# Designing a nanobody against a Mirini cystatin domain-containing protein

The target is a cystatin domain-containing protein from Mirini, possibly a single domain of it: MFRFFVLAFALVAATNAINLDAIKPIAGGLMKGTVAQEKLQSVLAQANSDEKVKSIDNVKMQVVAGIRFIVDFTTQEDKQCTAIWVDAPWKNPKIQNVSVSCK

The starting nanobody, numbered sequentially like the target rather than by an antibody scheme: QVQLVESGGGLVQAGGSLRLSCAASGRTSSILIVGWFRQAPGKEREFVAAIIWSTGSTYYADSVKGRFTISRDNAKNTVYLQMNSLKPEDTAVYYCAAAVLDPSGEMNGEFSYWGQGTQVTVSS

Co-folded model of the target and the binder:
Amino acid sequence: MFRFFVLAFALVAATNAINLDAIKPIAGGLMKGTVAQEKLQSVLAQANSDEKVKSIDNVKMQVVAGIRFIVDFTTQEDKQCTAIWVDAPWKNPKIQNVSVSCK
Amino acid sequence: QVQLVESGGGLVQAGGSLRLSCAASGRTSSILIVGWFRQAPGKEREFVAAIIWSTGSTYYADSVKGRFTISRDNAKNTVYLQMNSLKPEDTAVYYCAAAVLDPSGEMNGEFSYWGQGTQVTVSS
Repeated sequence: MFRFFVLAFALVAATNAINLDAIKPIAGGLMKGTVAQEKLQSVLAQANSDEKVKSIDNVKMQVVAGIRFIVDFTTQEDKQCTAIWVDAPWKNPKIQNVSVSCK
Repeated sequence: QVQLVESGGGLVQAGGSLRLSCAASGRTSSILIVGWFRQAPGKEREFVAAIIWSTGSTYYADSVKGRFTISRDNAKNTVYLQMNSLKPEDTAVYYCAAAVLDPSGEMNGEFSYWGQGTQVTVSS
């Protein structure tokens, strides 16, 4: 009888632990984000890509030695592309490790 | 929203030291990176130092490496810039800035919040 009461109390306490303040950004974790279209266009230019951005379809971010962006976008020619880079303001250039791939 | 207030600027002779403070308030749990930037009259704003909030890793512009140290006090939500061996070319308005996670869970990869700035003047 006493063991069931203890277990029930512990289960109730556990369900109250989840809130938005407990979900914080962590290093290495992926997070949903945003990026300006003109910023993405400048990153493509740095990578010598001729692609013209039509729309941004998905943005993920990751805290590393800087902020890594993983951006799915659609070109003016309706190609599906992904750009990956690291924004590190302590480096020159500030935009590092640019990778662009299109289907 | 995050508010940032700088303090500790002033006039100092070359070779001297100053410690700048950046007090953060508001939604400080959303802070990802805090940086110091500076702007001299007629020049573009330039990066000085940054600290990654989650790991404590620090980064410096080449012009300040070995002279400046960025640190933080988690209990006070305050970031410091210790500036040693100051030179006349360090004269500028110094700004602290934060990159944050917004309330919707989205992140702008740029520094979105800025303090008002504090003047540092290094006389020769």

All structures and effects on binding described here are computed predictions, not laboratory measurements.

## CDR2 and CDR3

Round 1 puts methionine in place of the binder's Tyr59, in CDR2. The starting design has no reliable pose, so the tyrosine has no contacts we can trust. The mutation is predicted to diminish binding. The pose stays uncertain, leaving no structural explanation, and the starting design remains the running best.

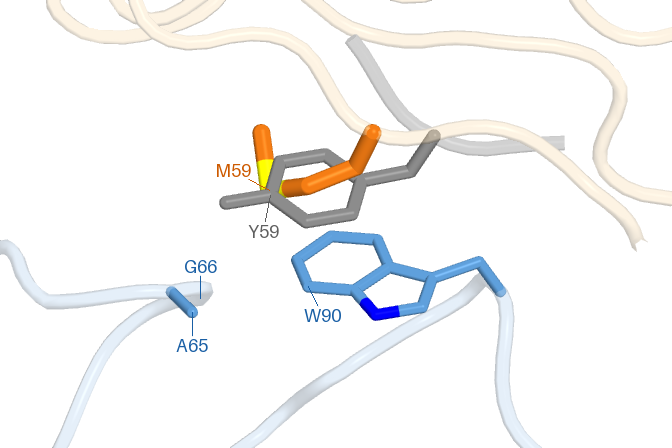
Methionine (orange) in place of Tyr59 (gray), with target residues Ala65, Gly66 and Trp90 (blue). Throughout, dashed lines are the polar contacts of just the one model drawn; some don't hold up in repeat predictions, and the text doesn't count them.

Round 2 tries isoleucine in place of the same Tyr59. This is expected to hurt. Like flexible methionine, the branched hydrocarbon gives no settled pose, and it is dropped.

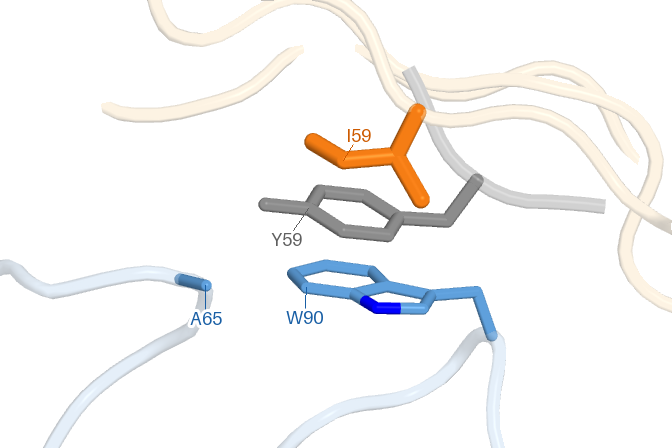
Isoleucine in place of Tyr59, with the target's Ala65 and Trp90.

Round 3 combines glycine in place of Ser54, in CDR2, with alanine in place of Gly109, in CDR3. Neither original residue has a known partner. Together they are predicted to diminish binding and are discarded. With the pose still unresolved, we cannot say which is responsible.

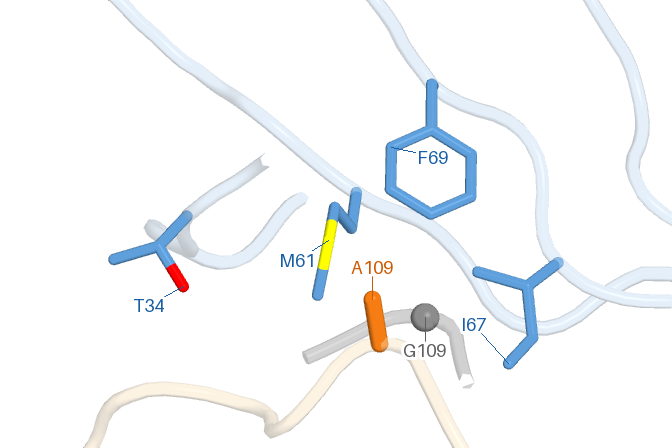
Alanine in place of Gly109, with the target's Thr34, Met61, Ile67 and Phe69.

Round 4 puts tryptophan in place of Tyr59, whose contacts are still unknown. The larger aromatic is expected to hurt. No dependable pose emerges to show why, and tyrosine stays.

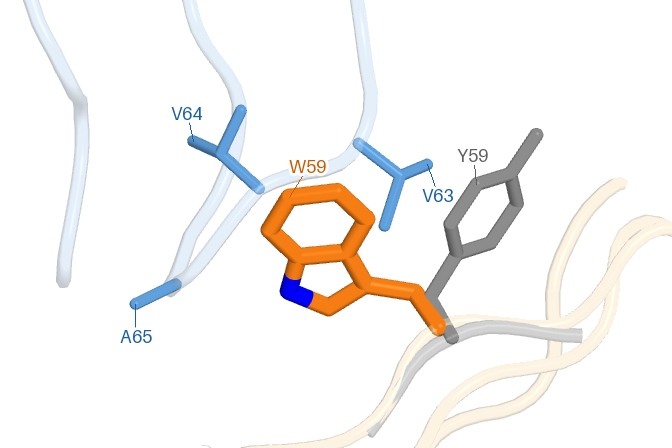
Tryptophan in place of Tyr59, with the target's Val63, Val64 and Ala65 and the old binder laid onto the new pose.

Round 5 places tryptophan in place of Ala99, a CDR3 residue with no established contacts. The mutation is predicted to boost binding and becomes the running best. A credible pose now appears, with Trp99 against the target's Met61, Ile67 and Phe69. These hydrophobic side chains project from strands, and a broad indole ring can probably cover them as alanine's methyl group cannot.

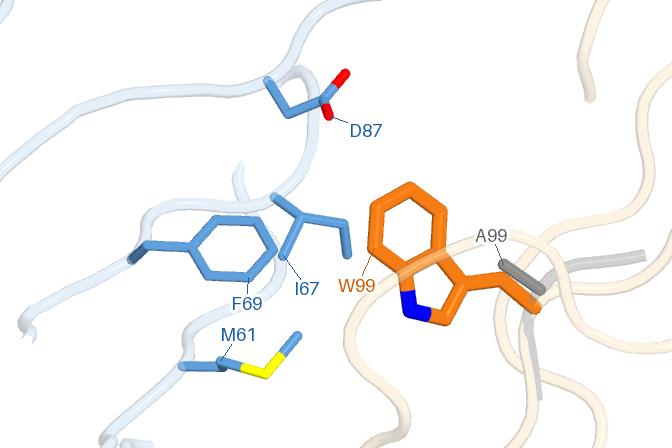
Tryptophan in place of Ala99, with the target's Met61, Ile67, Phe69 and Asp87.

## Contacts across the three loops

Round 6 pairs threonine in place of Ser29, in CDR1, with histidine in place of Tyr59. Ser29 grazes the target's Asp21, Ala22, Lys24 and Pro25, while Tyr59 rests on its Ala65 and Trp90. Predicted binding is about unchanged, and the pair is not kept. Thr29 only brushes the target's Ala22 and Ile23. His59 gives up Ala65 but packs against Trp90 and hydrogen-bonds to it, and the binder's Met107 loses the target's Val63. The gains and losses may simply balance.

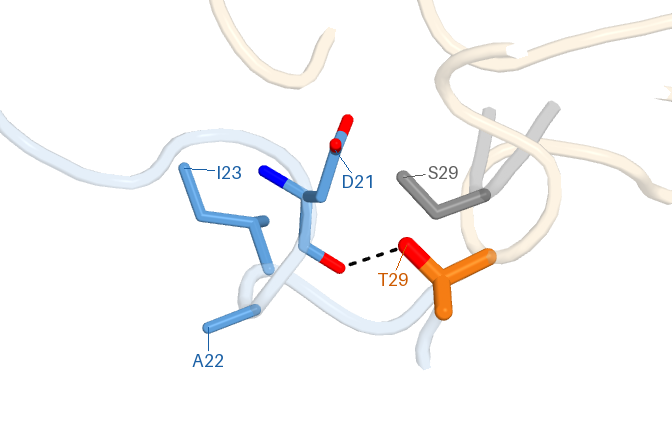
Threonine in place of Ser29, with the target's Asp21, Ala22 and Ile23.

Round 7 changes CDR3 twice, with valine in place of Met107 and glutamate in place of Gly109. Met107 lies against the target's Met31, Met61, Val63 and Ile67, and its backbone pairs with those of target Lys32 and Thr34. Gly109 also hydrogen-bonds to Thr34 through its backbone. The combination is expected to help, and both mutations enter the running best.

Val107 keeps the backbone pairing and the packing on the target's Met31 and Met61. Glu109 reaches the target's Val35, Ala36 and Phe69 and hydrogen-bonds to the backbone of Ala36. Elsewhere, the binder's Phe111 gains the target's Pro89, while Trp99 loses Met61. Valine favors an extended backbone, which may suit this strand-like pairing, and glutamate offers both a carbon stem for packing and a hydrogen-bond acceptor. Because they arrive together, neither can take the credit alone.

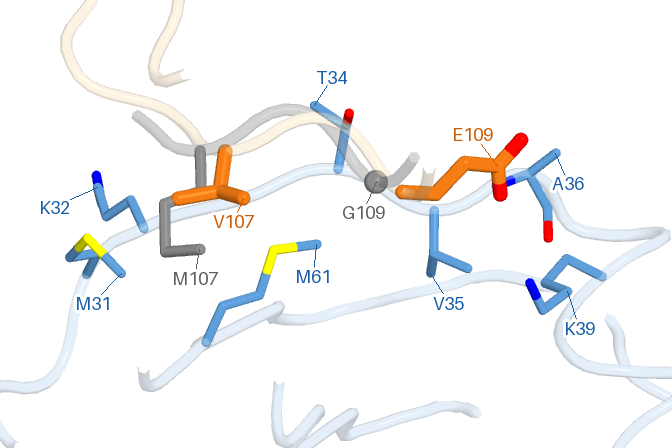
Valine in place of Met107 and glutamate in place of Gly109, with the target's Met31, Lys32, Thr34, Val35, Ala36, Lys39 and Met61.

Round 8 introduces threonine in place of Leu32, in CDR1, and leucine in place of Glu109. Leu32 sits against the target's Pro25, Met31 and Val63, and Glu109 has the packing and hydrogen bond just described. The pair is predicted to diminish binding sharply and is rejected. The model can no longer place the binder reliably. Threonine offers less nonpolar surface than leucine, and leucine cannot make glutamate's side-chain hydrogen bond, so either change could be the cause.

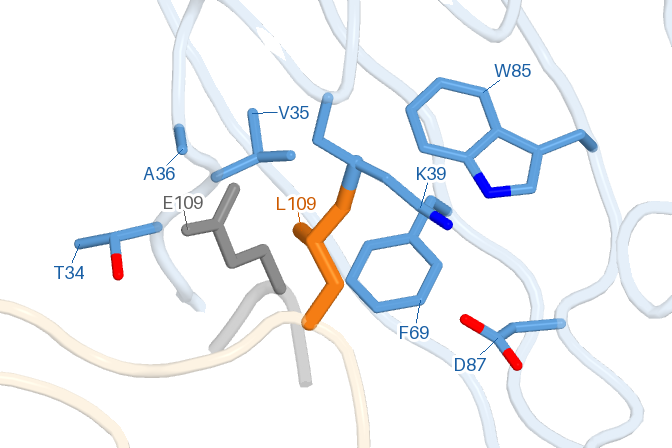
Leucine in place of Glu109, with target residues including Val35, Ala36, Lys39 and Phe69.

Round 9 tests serine in place of Tyr59, which lies on the target's Ala65 and Trp90. This is expected to hurt badly, and tyrosine is retained. The pose becomes uncertain. Serine keeps a hydroxyl but has no ring, which suggests that a hydroxyl alone cannot substitute for packing against Trp90. Size is unlikely to be the whole story, since tryptophan also fared poorly, although in the starting design.

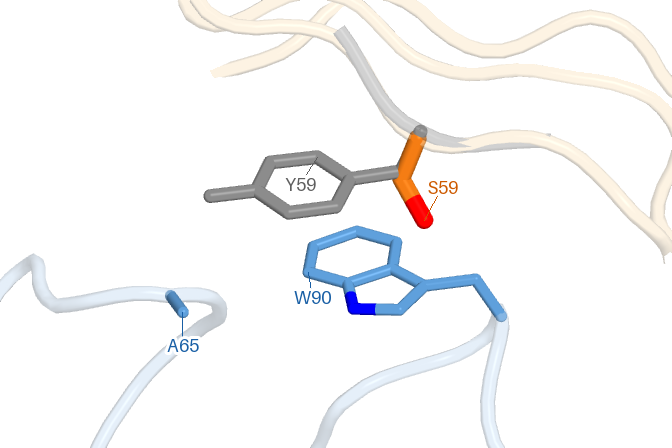
Serine in place of Tyr59, laid onto the earlier design's pose, with the target's Ala65 and Trp90.

Round 10 puts phenylalanine in place of both Leu32 and Leu101. The first packs against the target's Pro25, Met31 and Val63, while the second, in CDR3, only skims Met31. The double mutation is predicted to diminish binding greatly and is set aside. No trustworthy pose remains. One ring may be too bulky, or the two may crowd each other, and this round cannot tell these possibilities apart.

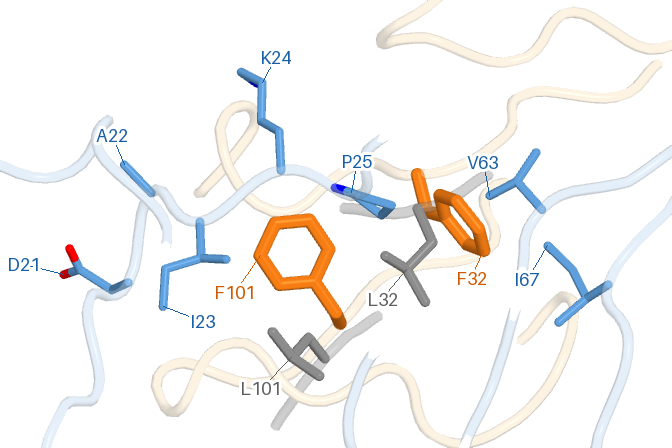
Phenylalanine in place of Leu32 and Leu101, with target residues including Lys24, Pro25, Val63 and Ile67.

## CDR3 beside the target's Pro89

Round 11 puts glycine in place of the binder's Phe111, removing the ring that rests on the target's Pro89. The mutation is expected to hurt and is not adopted. Gly111 makes no lasting contact, and the pose shifts. The binder's Trp99 trades the target's Phe69 for Pro89, framework residue Phe47 loses Pro89, and Ser29 loses a hydrogen bond to the backbone of target Asp21. Aromatic rings pack well against proline, and this one probably also holds neighboring side chains in position.

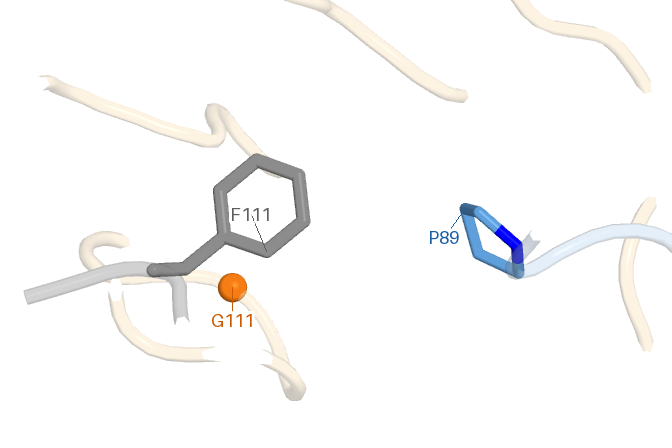
Glycine in place of Phe111, with the target's Pro89.

Round 12 tries tyrosine in place of Phe111, adding a hydroxyl to the ring that meets the target's Pro89. A steep fall in binding is predicted, so phenylalanine stays. The binder loses its defined pose. The contacts do not explain so large an effect, though the hydroxyl may lack room or a hydrogen-bond partner.

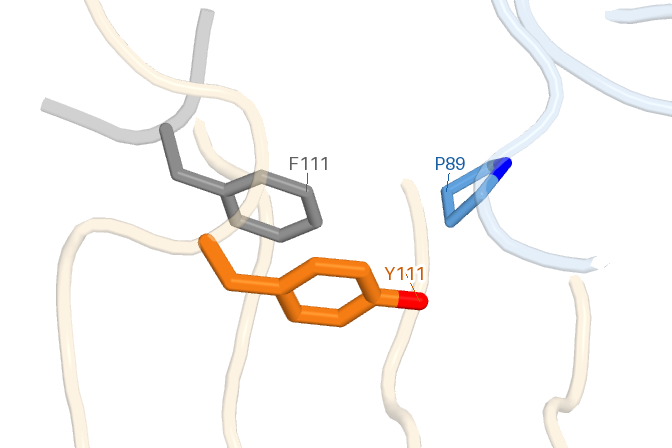
Tyrosine in place of Phe111, with the target's Pro89.

In round 13, lysine in place of Phe111 offers the target's Pro89 a flexible, charged chain instead of a ring. It is expected to hurt severely and is discarded. Again the pose is unresolved. Both polar replacements cost more than removing the side chain, which suggests that this site tolerates a polar group even less than a gap.

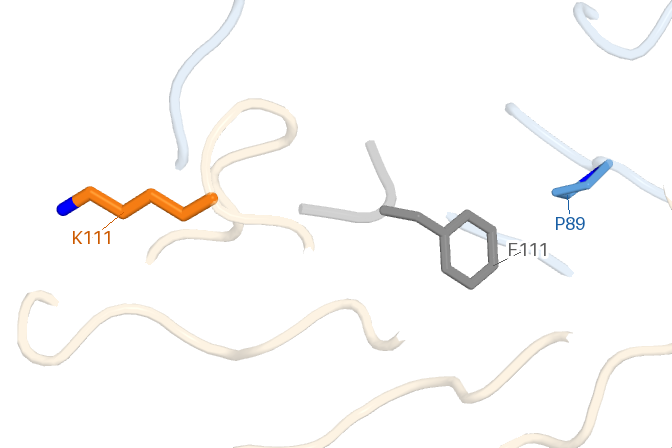
Lysine in place of Phe111, laid onto the earlier design's pose, with the target's Pro89.

## CDR3 positions 101 and 104

Round 14 makes a single mutation, phenylalanine in place of Leu101, which has only a glancing contact with the target's Met31. It is predicted to boost binding strongly and becomes the running best. Phe101 packs against the target's Pro25, probably because a flat ring reaches and covers the proline better than leucine does. The gain comes even though Ser29 loses its hydrogen bond to target Asp21 and Glu109 loses target Phe69.

This result changes how we read round 10. The same mutation was present there, so the trouble likely came from Phe32, alone or in combination with it. An unfavorable pair can conceal a useful mutation.

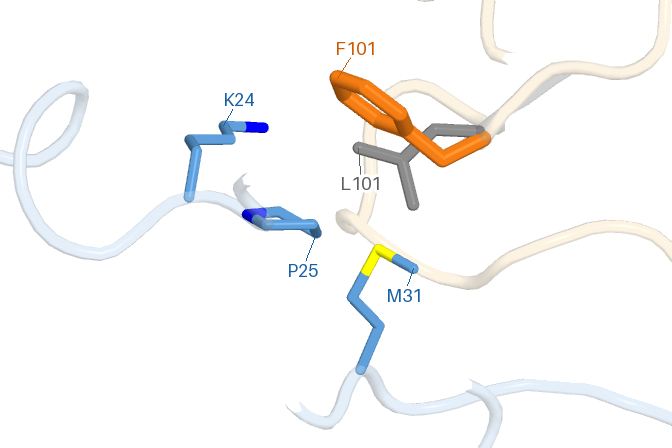
Phenylalanine in place of Leu101, with the target's Lys24, Pro25 and Met31.

Round 15 puts alanine in place of Phe101, the ring now lying on the target's Pro25. This is expected to hurt a great deal, and Phe101 is kept. Ala101 merely brushes the target's Met31, and the pose moves. The binder's Leu32 picks up target Met31 and Ile67, but Glu106 loses target Lys32, and Val107 loses both Met31 and its backbone bond to Lys32. The ring may therefore help keep CDR3 aligned with the target's loop, besides making its own contact.

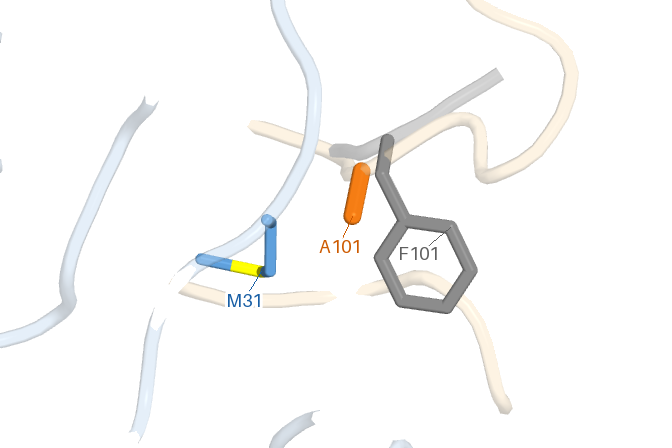
Alanine in place of Phe101, with the target's Met31 and the old binder laid onto the new pose.

Round 16 tests asparagine in place of Ser104, a CDR3 residue with no persistent target contact. The mutation is predicted to diminish binding markedly and is dropped. Asn104 makes no steady contact either, yet the pose shifts. Glu106 and Val107 lose the same contacts as in the previous round, while CDR1 gains some: Arg27 and Ser29 with the target's Asp21, and Leu32 with its Met31. Direct contacts at position 104 cannot explain this. Serine may instead support the loop shape that presents Glu106 and Val107 to the target.

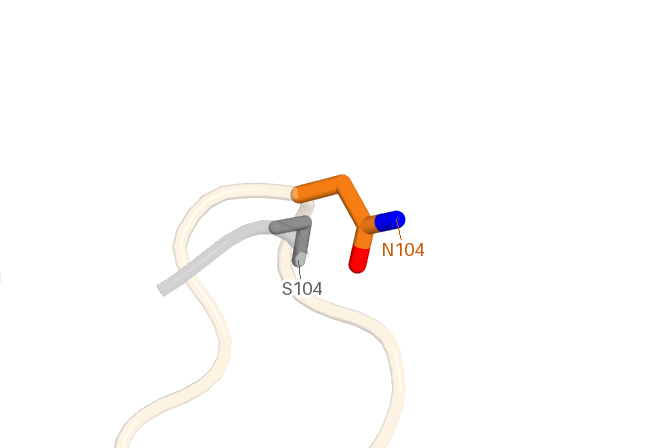
Asparagine in place of Ser104, with no target residue near enough to be drawn.

## CDR1 and CDR2

Round 17 puts proline in place of Leu32, which in the running best packs against the target's Val63. A large loss of binding is predicted, and leucine stays. The pose is no longer well defined. Proline is shorter than leucine, restricts the backbone and lacks an amide hydrogen, so it may both remove packing and distort CDR1. This is the only test of position 32 by itself, but it agrees with the paired rounds involving threonine and phenylalanine.

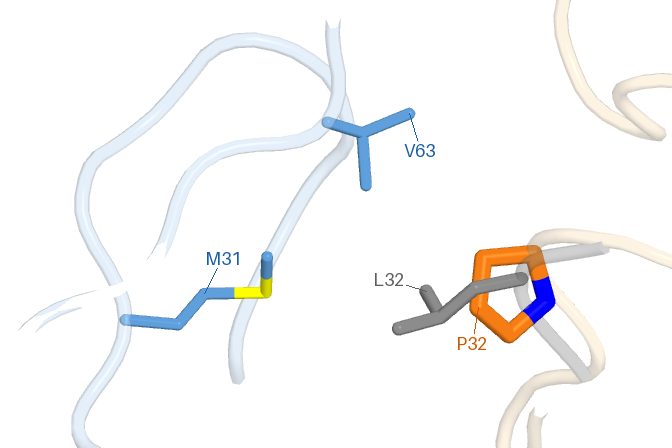
Proline in place of Leu32, laid onto the earlier design's pose, with the target's Met31 and Val63.

Round 18 tries histidine in place of Tyr59 on its own, where tyrosine still contacts the target's Ala65 and Trp90. Binding is expected to stay about the same, and the running best stands. His59 packs against Trp90 and hydrogen-bonds to it, while the binder's Ile52 takes up contact with Ala65. A modest ring bearing a polar group seems to suit this position, whether it belongs to tyrosine or histidine.

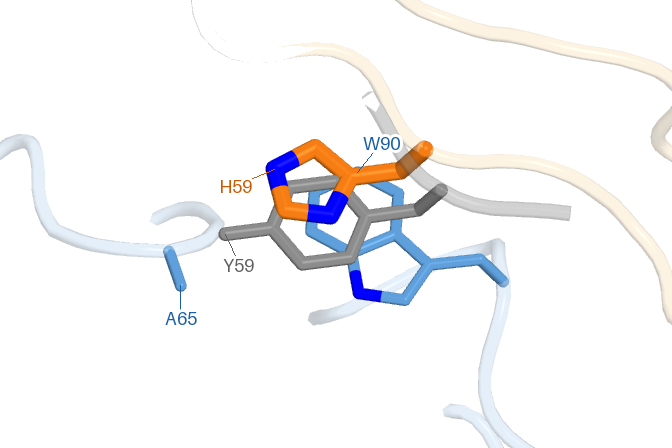
Histidine in place of Tyr59, with the target's Ala65 and Trp90.

## The complete interface

The best design overall comes from round 14. It carries tryptophan in place of Ala99, phenylalanine in place of Leu101, valine in place of Met107 and glutamate in place of Gly109, all in CDR3. It has a well-defined modelled interface and is predicted to bind far better than the starting design.

Its sequence is: QVQLVESGGGLVQAGGSLRLSCAASGRTSSILIVGWFRQAPGKEREFVAAIIWSTGSTYYADSVKGRFTISRDNAKNTVYLQMNSLKPEDTAVYYCAAWVFDPSGEVNEEFSYWGQGTQVTVSS

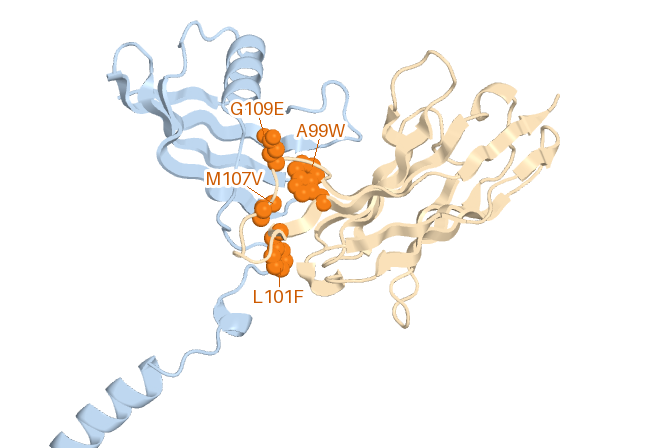
The whole final complex, with the target in pale blue, the binder in pale orange and the side chains that differ from the start as orange spheres.

The predictions favor a binder that covers the target's nonpolar patches with well-fitted side chains. A large aromatic belongs at binder position 99, where tryptophan meets the target's Ile67, Phe69 and Asp87. Phenylalanine is favored at 101, against target Pro25, and at 111, against target Pro89. Aliphatic Leu32 and Ile33 cover the target's Val63 and Ile67. Around the target's Trp90, the binder supplies Phe47, Ala50 and either tyrosine or histidine at 59.

They also favor keeping CDR3 aligned with the target's stretch from Met31 to Lys39. The binder's Glu106 packs on target Lys32 and Gly33, while Val107 packs on Met31 and Met61 and pairs its backbone with Lys32 and Thr34. Glu109 lies against target Val35 and Lys39, bonding to the backbone of Ala36 through its side chain and to Lys39 through its own backbone. Val107 and Glu109 are supported as a pair.

The changes to avoid, according to the predictions, are shrinking the side chain at 101, removing the ring or adding polarity at 111, putting proline at 32, and using serine, methionine, isoleucine or tryptophan at 59. Ser104 is also best kept, since a residue that makes no steady contact may still shape the loop that does.